Editing a nanobody against a Nocardia DUF4254 protein

The starting design was a 118-residue nanobody modelled against the helices and loops of a DUF4254 domain-containing protein from Nocardia, touching it with all three CDR loops and part of the framework.

Target sequence: MDEFVPPTALQRFRTGHEAGVARQIALPSARELVSALFGRHVAAHPLSRWACQLADLHDPQADPGHVSAAQICDLVHEIDLWIELHVPQHRLGAALHTETLGTVIDHIAATQNRIHAELSGWHGSDCPPLRAAWHRLAELVDSYDDLVHDVVRGVRRLPAPARGG

Starting nanobody: QVQLQESGGGLVQAGGSLRLSCAGSGRTSSINLVAWFRQAPGKEREFVSSIRFRNGNTVYRDSVKGRFTIARDNAANAVYLQMNSLKPEDTAVYYCAALDALEQKIYWGQGTQVTVSS

Computed backbone of the complex, before any changes:
Amino acid sequence: MDEFVPPTALQRFRTGHEAGVARQIALPSARELVSALFGRHVAAHPLSRWACQLADLHDPQADPGHVSAAQICDLVHEIDLWIELHVPQHRLGAALHTETLGTVIDHIAATQNRIHAELSGWHGSDCPPLRAAWHRLAELVDSYDDLVHDVVRGVRRLPAPARGG
Amino acid sequence: QVQLQESGGGLVQAGGSLRLSCAGSGRTSSINLVAWFRQAPGKEREFVSSIRFRNGNTVYRDSVKGRFTIARDNAANAVYLQMNSLKPEDTAVYYCAALDALEQKIYWGQGTQVTVSS
């Protein structure tokens, strides 16, 4: 899993383990994810790269009418395997979140594409579906940041990756 | 803050061509999509075309497909709309819009007039 980070970047991380804390390098902020989805081309974190791949699968121009649910599930599974390996995140009694982090990231990627789709249907002085998608993205961004914060602090834990791989 | 300036509008006869430009200035690094809209007198504003910055994917209103082409020039920090085979019904003020989904904001230009005479 660490091989998703360039070898030079790995060599620049300290080889000494910091005691049991999931550090900021383990999980990007929602701002970092969304910035990568916008094509700033600064997707150094593996989660950000996978988020862009999910966005590509949701993009109707890339493969109109032929989005495979299996391909999305595979990417979500890859994300969740990476999380299980790299993010120490459990305490007895931590509240179990209802979705995996890969699923949460997929929701963000899908909603970002929904915003683009609603723009193309805009006519008139207002576009209520675009506003709704925009509000949904804002909710997802806030929820992601809260979830990551709680996981790092041990207040919440994430479901195990789906069985099948 | 992002500022947009359209140019390239004018008067042209039916069948002619025009190229519109949308130049951006300011903090454009979080802009992820630029779109062209148009508004004819007495009509509502309508979508014309868009280009998505991450992957270059384009969308066109059905009535302009095959006649209009949107393209991005990263070096000039600009987006162009090439309009060929113009028709009188293309007459409108054309606006560019830049989408910043991170800041949840759409920036609009002031518009450029396109007039197609029969």

Structures and outcomes here were all computed, by comparing predicted interfaces, and none was measured. Numbering is sequential along each chain, and every edit is on the binder.

CDR1 lay against the target's Phe38, His116 and Leu119. CDR2 made polar contacts around the target's Asp56, Asp59 and His116, while CDR3 reached its Arg31, Phe38 and Trp134. The framework's Phe37, Phe47 and Trp108 gathered around the target's Leu119 and Trp122.

The first mutant changed serine 29 to aspartate, asparagine 32 to alanine and asparagine 57 to arginine. These had respectively grazed the target's Arg40, contacted its Phe38 and His116, and hydrogen-bonded to its Asp59. The set was predicted to be neutral for binding and was not kept. Arg57 formed a salt bridge with the target's Asp59, but binder positions 32 and 58 lost hydrogen bonds, so gains and losses may have cancelled.

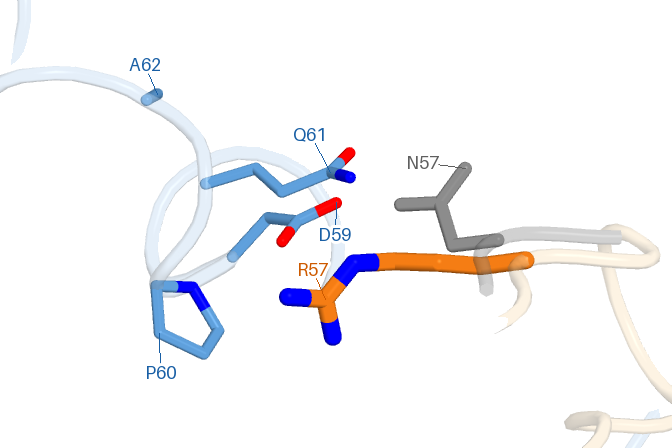
Asparagine 57 to arginine near the target's Asp59 and Gln61, with the old side chain gray, the new one orange and target residues blue. The close-ups each come from a single predicted structure, whose polar contacts are dashed; only those that persist from model to model count as bonds in the text.

Next came isoleucine 106 to leucine, at a CDR3 residue resting on the target's Trp122 and Trp134. In the model it appeared neutral, and the parent sequence stayed. Leucine traded the target's Trp134 for Leu119, apparently an even exchange here.

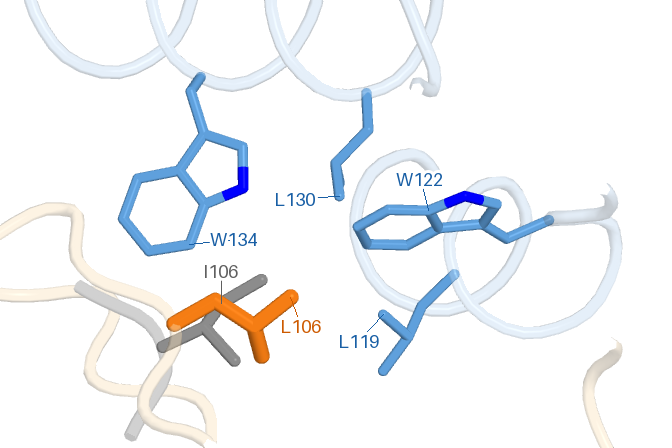
Isoleucine 106 to leucine among the target's Leu119, Trp122 and Trp134.

The third mutant combined alanine 35 to isoleucine, asparagine 57 to aspartate, glutamate 103 to aspartate and isoleucine 106 to valine. The old residues had met the target at Leu119 (lightly), Asp59, Arg31 and the two tryptophans, respectively. Expected binding was far weaker than the parent sequence's. No reliable pose emerged, so repulsion between the new Asp57 and the target's Asp59 is only a guess.

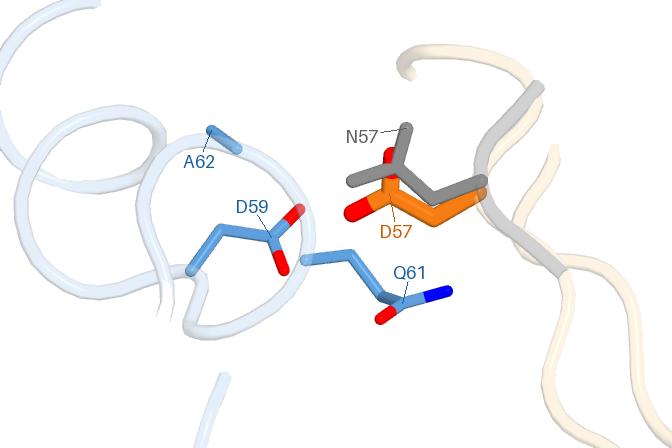
Asparagine 57 to aspartate near the target's Asp59 and Gln61, with the mutant laid onto the earlier pose.

Alanine 35 to proline altered a CDR1 residue that only brushed the target's Leu119. The swap gave a stronger predicted binder, which became the parent sequence. Proline packed against that leucine, and the binder's Ser50, Val59 and Phe53 gained contacts with the target's His116 or Arg40. The compact ring probably filled a small gap and may have steadied the backbone.

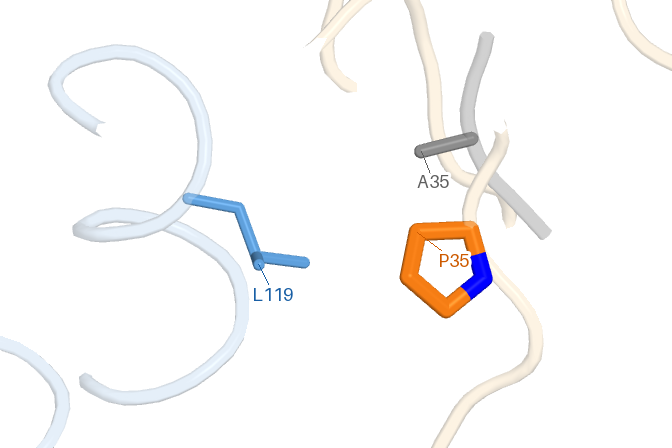
Alanine 35 to proline beside the target's Leu119.

The fifth mutant carried serine 30 to aspartate, leucine 33 to isoleucine, arginine 52 to tryptophan and phenylalanine 53 to glycine. Ser30 had skimmed the target's Arg31 and Phe38, Leu33 and Arg52 had touched its His116, and Phe53 its Arg40. The set was predicted to be detrimental. Asp30 gained a salt bridge to the target's Arg31, but Ile33 lost steady contact, Trp52 packed without arginine's hydrogen bond, and the binder's Arg54 let go of the target's Leu37. Those losses probably outweighed the new charge pair.

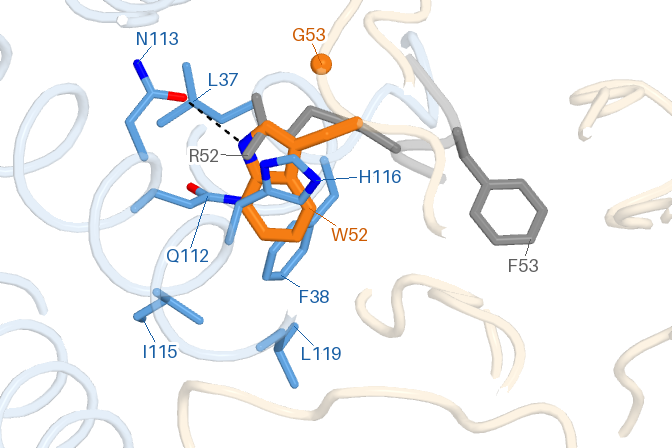
Arginine 52 to tryptophan and phenylalanine 53 to glycine near the target's Phe38, Gln112 and His116.

Arginine 52 to proline, phenylalanine 53 to leucine and leucine 99 to glycine followed, replacing residues that touched the target's His116, Arg40, and Leu119 and Trp134, respectively. Computed binding appeared compromised. Leu53 reached the target's His116, but Pro52 and Gly99 hardly touched anything, suggesting that too much side chain had been removed.

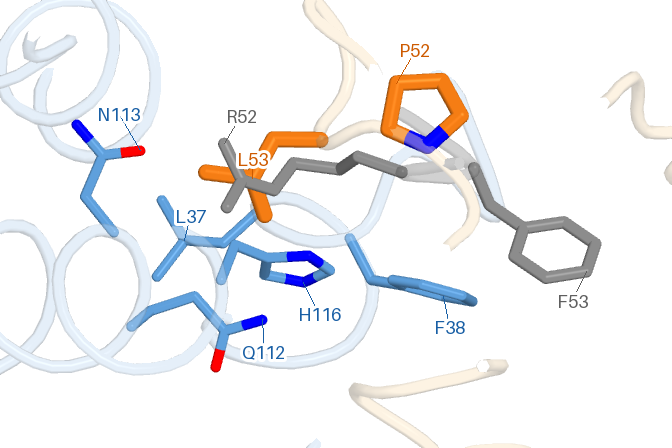
Phenylalanine 53 to leucine and arginine 52 to proline near the target's Phe38 and His116, with the old binder laid onto the new pose.

The seventh mutant had arginine 52 to alanine, valine 59 to serine, leucine 99 to aspartate and glutamine 104 to methionine. The first two had contacted the target's His116, Leu99 its Leu119 and Trp134, and Gln104 its His135 backbone. Binding was expected to be far weaker than the parent sequence's. Met104 found the target's Trp134, but Ala52 and Ser59 largely abandoned its His116. Asp99 also put a charge against the target's nonpolar Leu119, probably another cost.

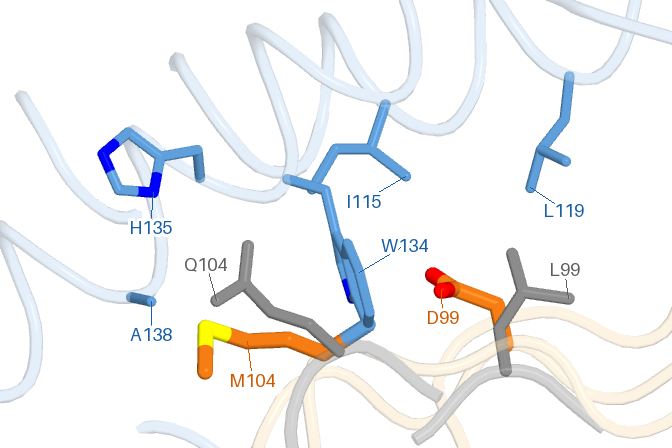
Glutamine 104 to methionine and leucine 99 to aspartate near the target's Leu119, Trp134 and Ala138.

Then came proline 35 to leucine, isoleucine 51 to asparagine, asparagine 57 to histidine and valine 59 to histidine. Pro35 had rested on the target's Leu119, Asn57 had bonded to its Asp59, and Ile51 (faintly) and Val59 had touched its His116. The swaps left a weaker predicted binder. His57 added hydrogen bonds and Leu35 still reached the target's Leu119, but the framework's Phe47 lost that leucine and Arg45 lost its backbone bond to the target's Gly124. Extra bulk may have shifted the framework.

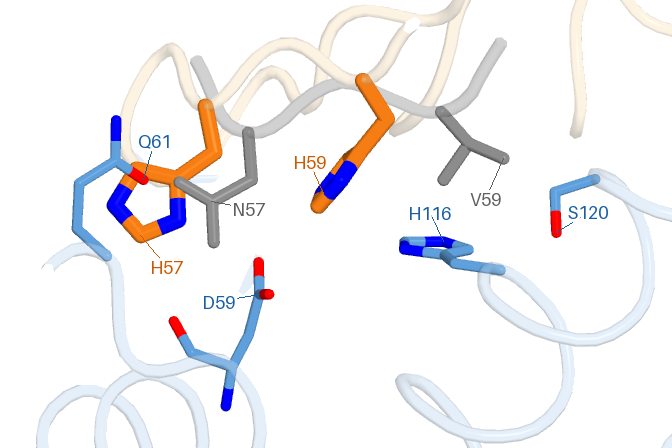
Asparagine 57 to histidine and valine 59 to histidine near the target's Asp59, Gln61 and His116.

The ninth mutant changed serine 29 to isoleucine, asparagine 55 to aspartate and leucine 102 to glutamate. Ser29 had made only glancing contacts, Asn55 had hydrogen-bonded to the target's Asp56, and Leu102 had packed on its Val34 and Val141. The set was predicted to be strongly detrimental. Glu102 exchanged that packing for a salt bridge to the target's Arg31, while Asp55 sat close to its Asp56 and Asp59. Repulsion and lost packing probably both hurt.

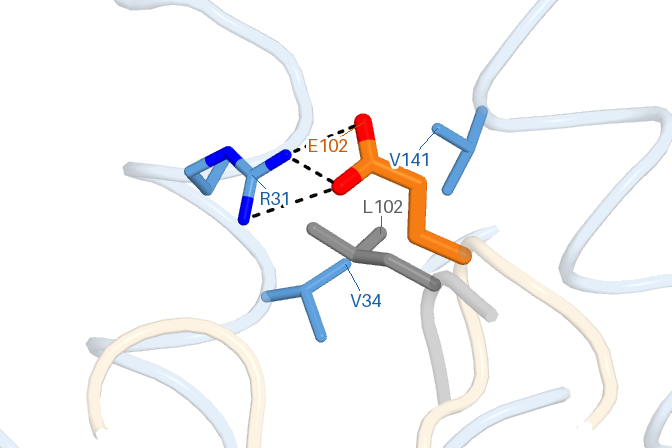
Leucine 102 to glutamate near the target's Arg31, Val34 and Val141.

Another mutant combined proline 35 to phenylalanine, isoleucine 51 to serine, asparagine 57 to tyrosine and aspartate 100 to leucine. These had respectively packed on the target's Leu119, grazed its His116, bonded to its Asp59 and grazed its Trp134. Modelled binding appeared badly compromised. Tyr57 packed without a hydrogen bond, and Ser51 and Leu100 made no steady contact. Phe35 stayed on the target's Leu119, but the framework again lost its hold on the target's Gly124, consistent with crowding.

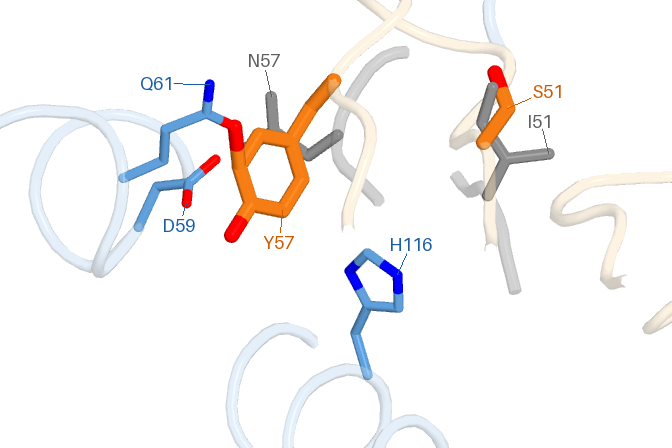
Asparagine 57 to tyrosine and isoleucine 51 to serine near the target's Asp59, Gln61 and His116.

Isoleucine 106 to leucine then returned, now with Pro35 present and the isoleucine still on the target's Trp122 and Trp134. Expected binding was weaker than the parent sequence's. Leucine again moved toward the target's Leu119, but this time the binder's Phe47 lost that residue and Ser50 lost its bond to the target's His116. Perhaps proline had left less room there.

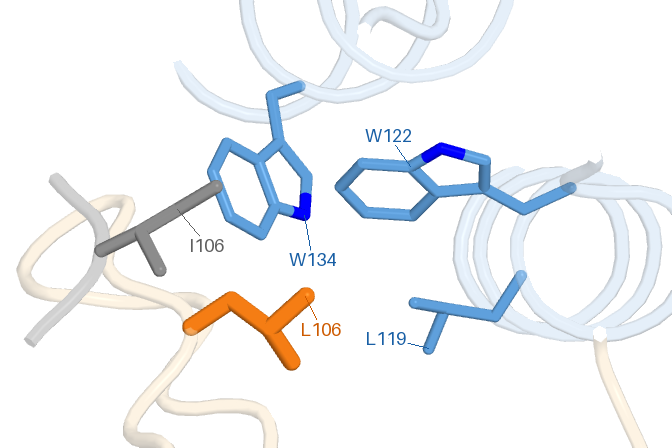
Isoleucine 106 to leucine beside the target's Leu119, Trp122 and Trp134.

The twelfth mutant had serine 29 to threonine, serine 30 to threonine and leucine 99 to methionine. Both serines had skimmed the target around Arg31 and Phe38, and Leu99 had packed on its Leu119 and Trp134. The swaps left an equally good predicted binder and were not kept. The threonines touched the target's Ser35 and Arg31, and Met99 added its Leu130 while keeping leucine's contacts. These conservative changes seemed merely tolerated.

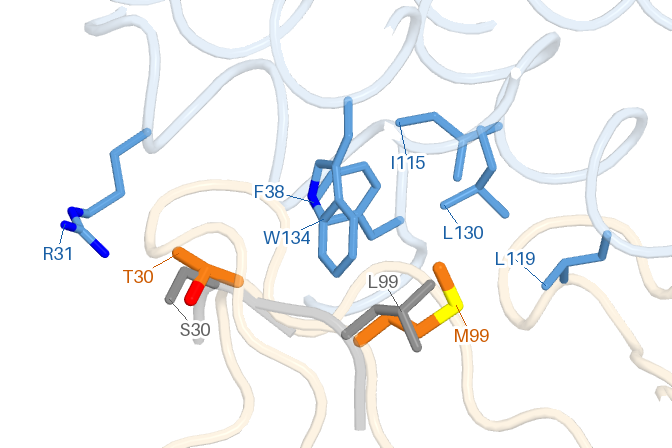
Leucine 99 to methionine and serine 30 to threonine near the target's Arg31, Leu119, Leu130 and Trp134.

Serine 29 to aspartate, asparagine 32 to glycine and alanine 101 to isoleucine came next. Ser29 had been peripheral, and the other two had packed on the target's Phe38. The set was predicted to be beneficial and became the parent sequence. Ile101 reached the target's Val34, Phe38, Ile115, Trp134 and Leu137, while Asp29 and Gly32 made only light contact. Filling that hydrophobic patch was the likeliest explanation, though no mutant isolated it.

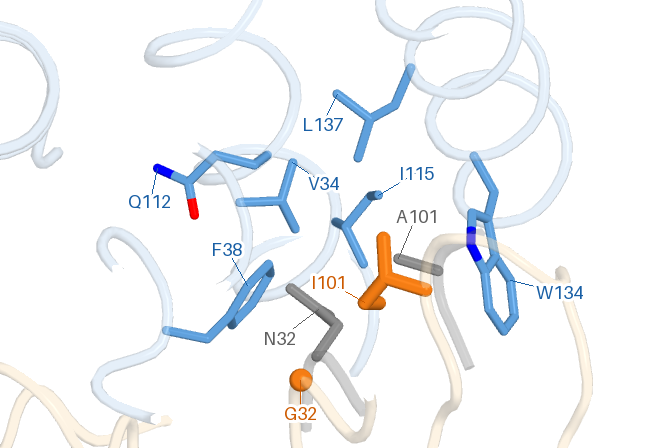
Alanine 101 to isoleucine and asparagine 32 to glycine near the target's Phe38, Ile115, Trp134 and Leu137.

The fourteenth mutant carried isoleucine 31 to valine, leucine 33 to alanine, valine 34 to methionine and proline 35 to alanine. Ile31 had bonded through its backbone to the target's Arg40, which the binder's Val34 grazed. Leu33 had covered the target's Phe38 and His116, and Pro35 its Leu119. Computed binding appeared to suffer. Val31 and both alanines kept only faint contact and Met34 had no steady partner, so CDR1 had probably become too sparse.

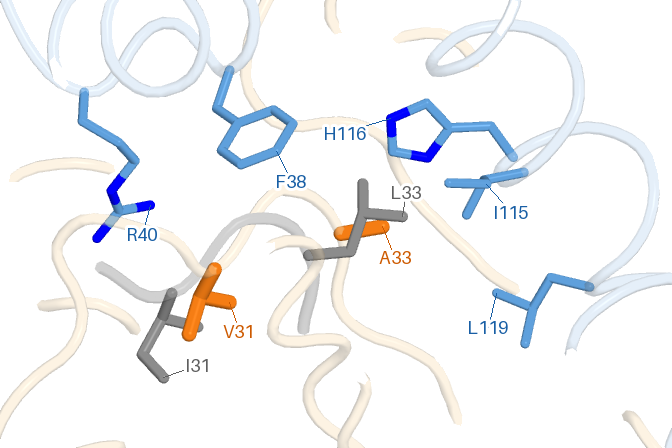
Leucine 33 to alanine and isoleucine 31 to valine near the target's Phe38, Arg40 and His116.

Another mutant combined serine 30 to glycine, leucine 33 to phenylalanine, valine 34 to methionine and threonine 58 to alanine. These had respectively brushed the target's Arg31, covered its Phe38 and His116, grazed its Arg40 and made a backbone bond to its Gln61. Expected binding was stronger than the parent sequence's, and the edits were kept. Phe33 spanned the target's His116 and Leu119, Ala58 retained the backbone bond, and Gly30 and Met34 made little contact. The aromatic ring plausibly helped most, but it was never tested alone.

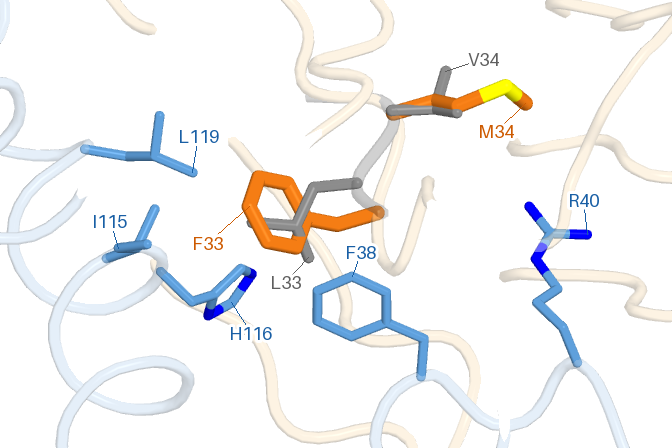
Leucine 33 to phenylalanine and valine 34 to methionine near the target's Phe38, His116 and Leu119.

That mutant was the best overall, with a confidently modelled interface and far better predicted binding than the start. It carried the new Asp29, Gly30, Gly32, Phe33, Met34, Pro35, Ala58 and Ile101.

Final nanobody: QVQLQESGGGLVQAGGSLRLSCAGSGRTDGIGFMPWFRQAPGKEREFVSSIRFRNGNAVYRDSVKGRFTIARDNAANAVYLQMNSLKPEDTAVYYCAALDILEQKIYWGQGTQVTVSS

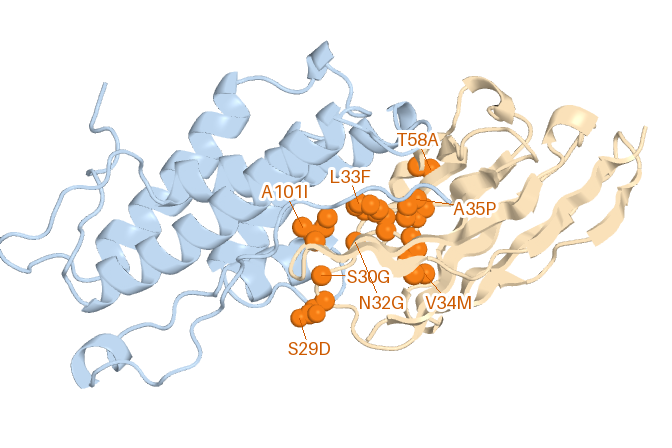
The final complex, with the target pale blue, the binder pale orange and side chains that differ from the start as orange spheres.

The predictions favored close packing on the target's His116 and Leu119, with an aromatic residue at binder position 33 and compact proline at 35, the only gain traced to a single edit. The target's patch around Phe38 and Trp134 suited isoleucine at 101, flanked by leucine or methionine at 99, leucine at 102 and isoleucine at 106. The framework's Phe37, Phe47 and Trp108 stayed around the target's Trp122.

The polar edges suited the binder's Arg52 near the target's Gln112 and Asn113, Arg54 against its Asp56, and Asp29 and Glu103 against its Arg31. Though most evidence came from combined edits, the predictions disfavored replacing Arg52, shrinking position 33, putting bulky residues at 35, adding acids near the target's Asp56 and Asp59, and trading hydrophobic packing for charge.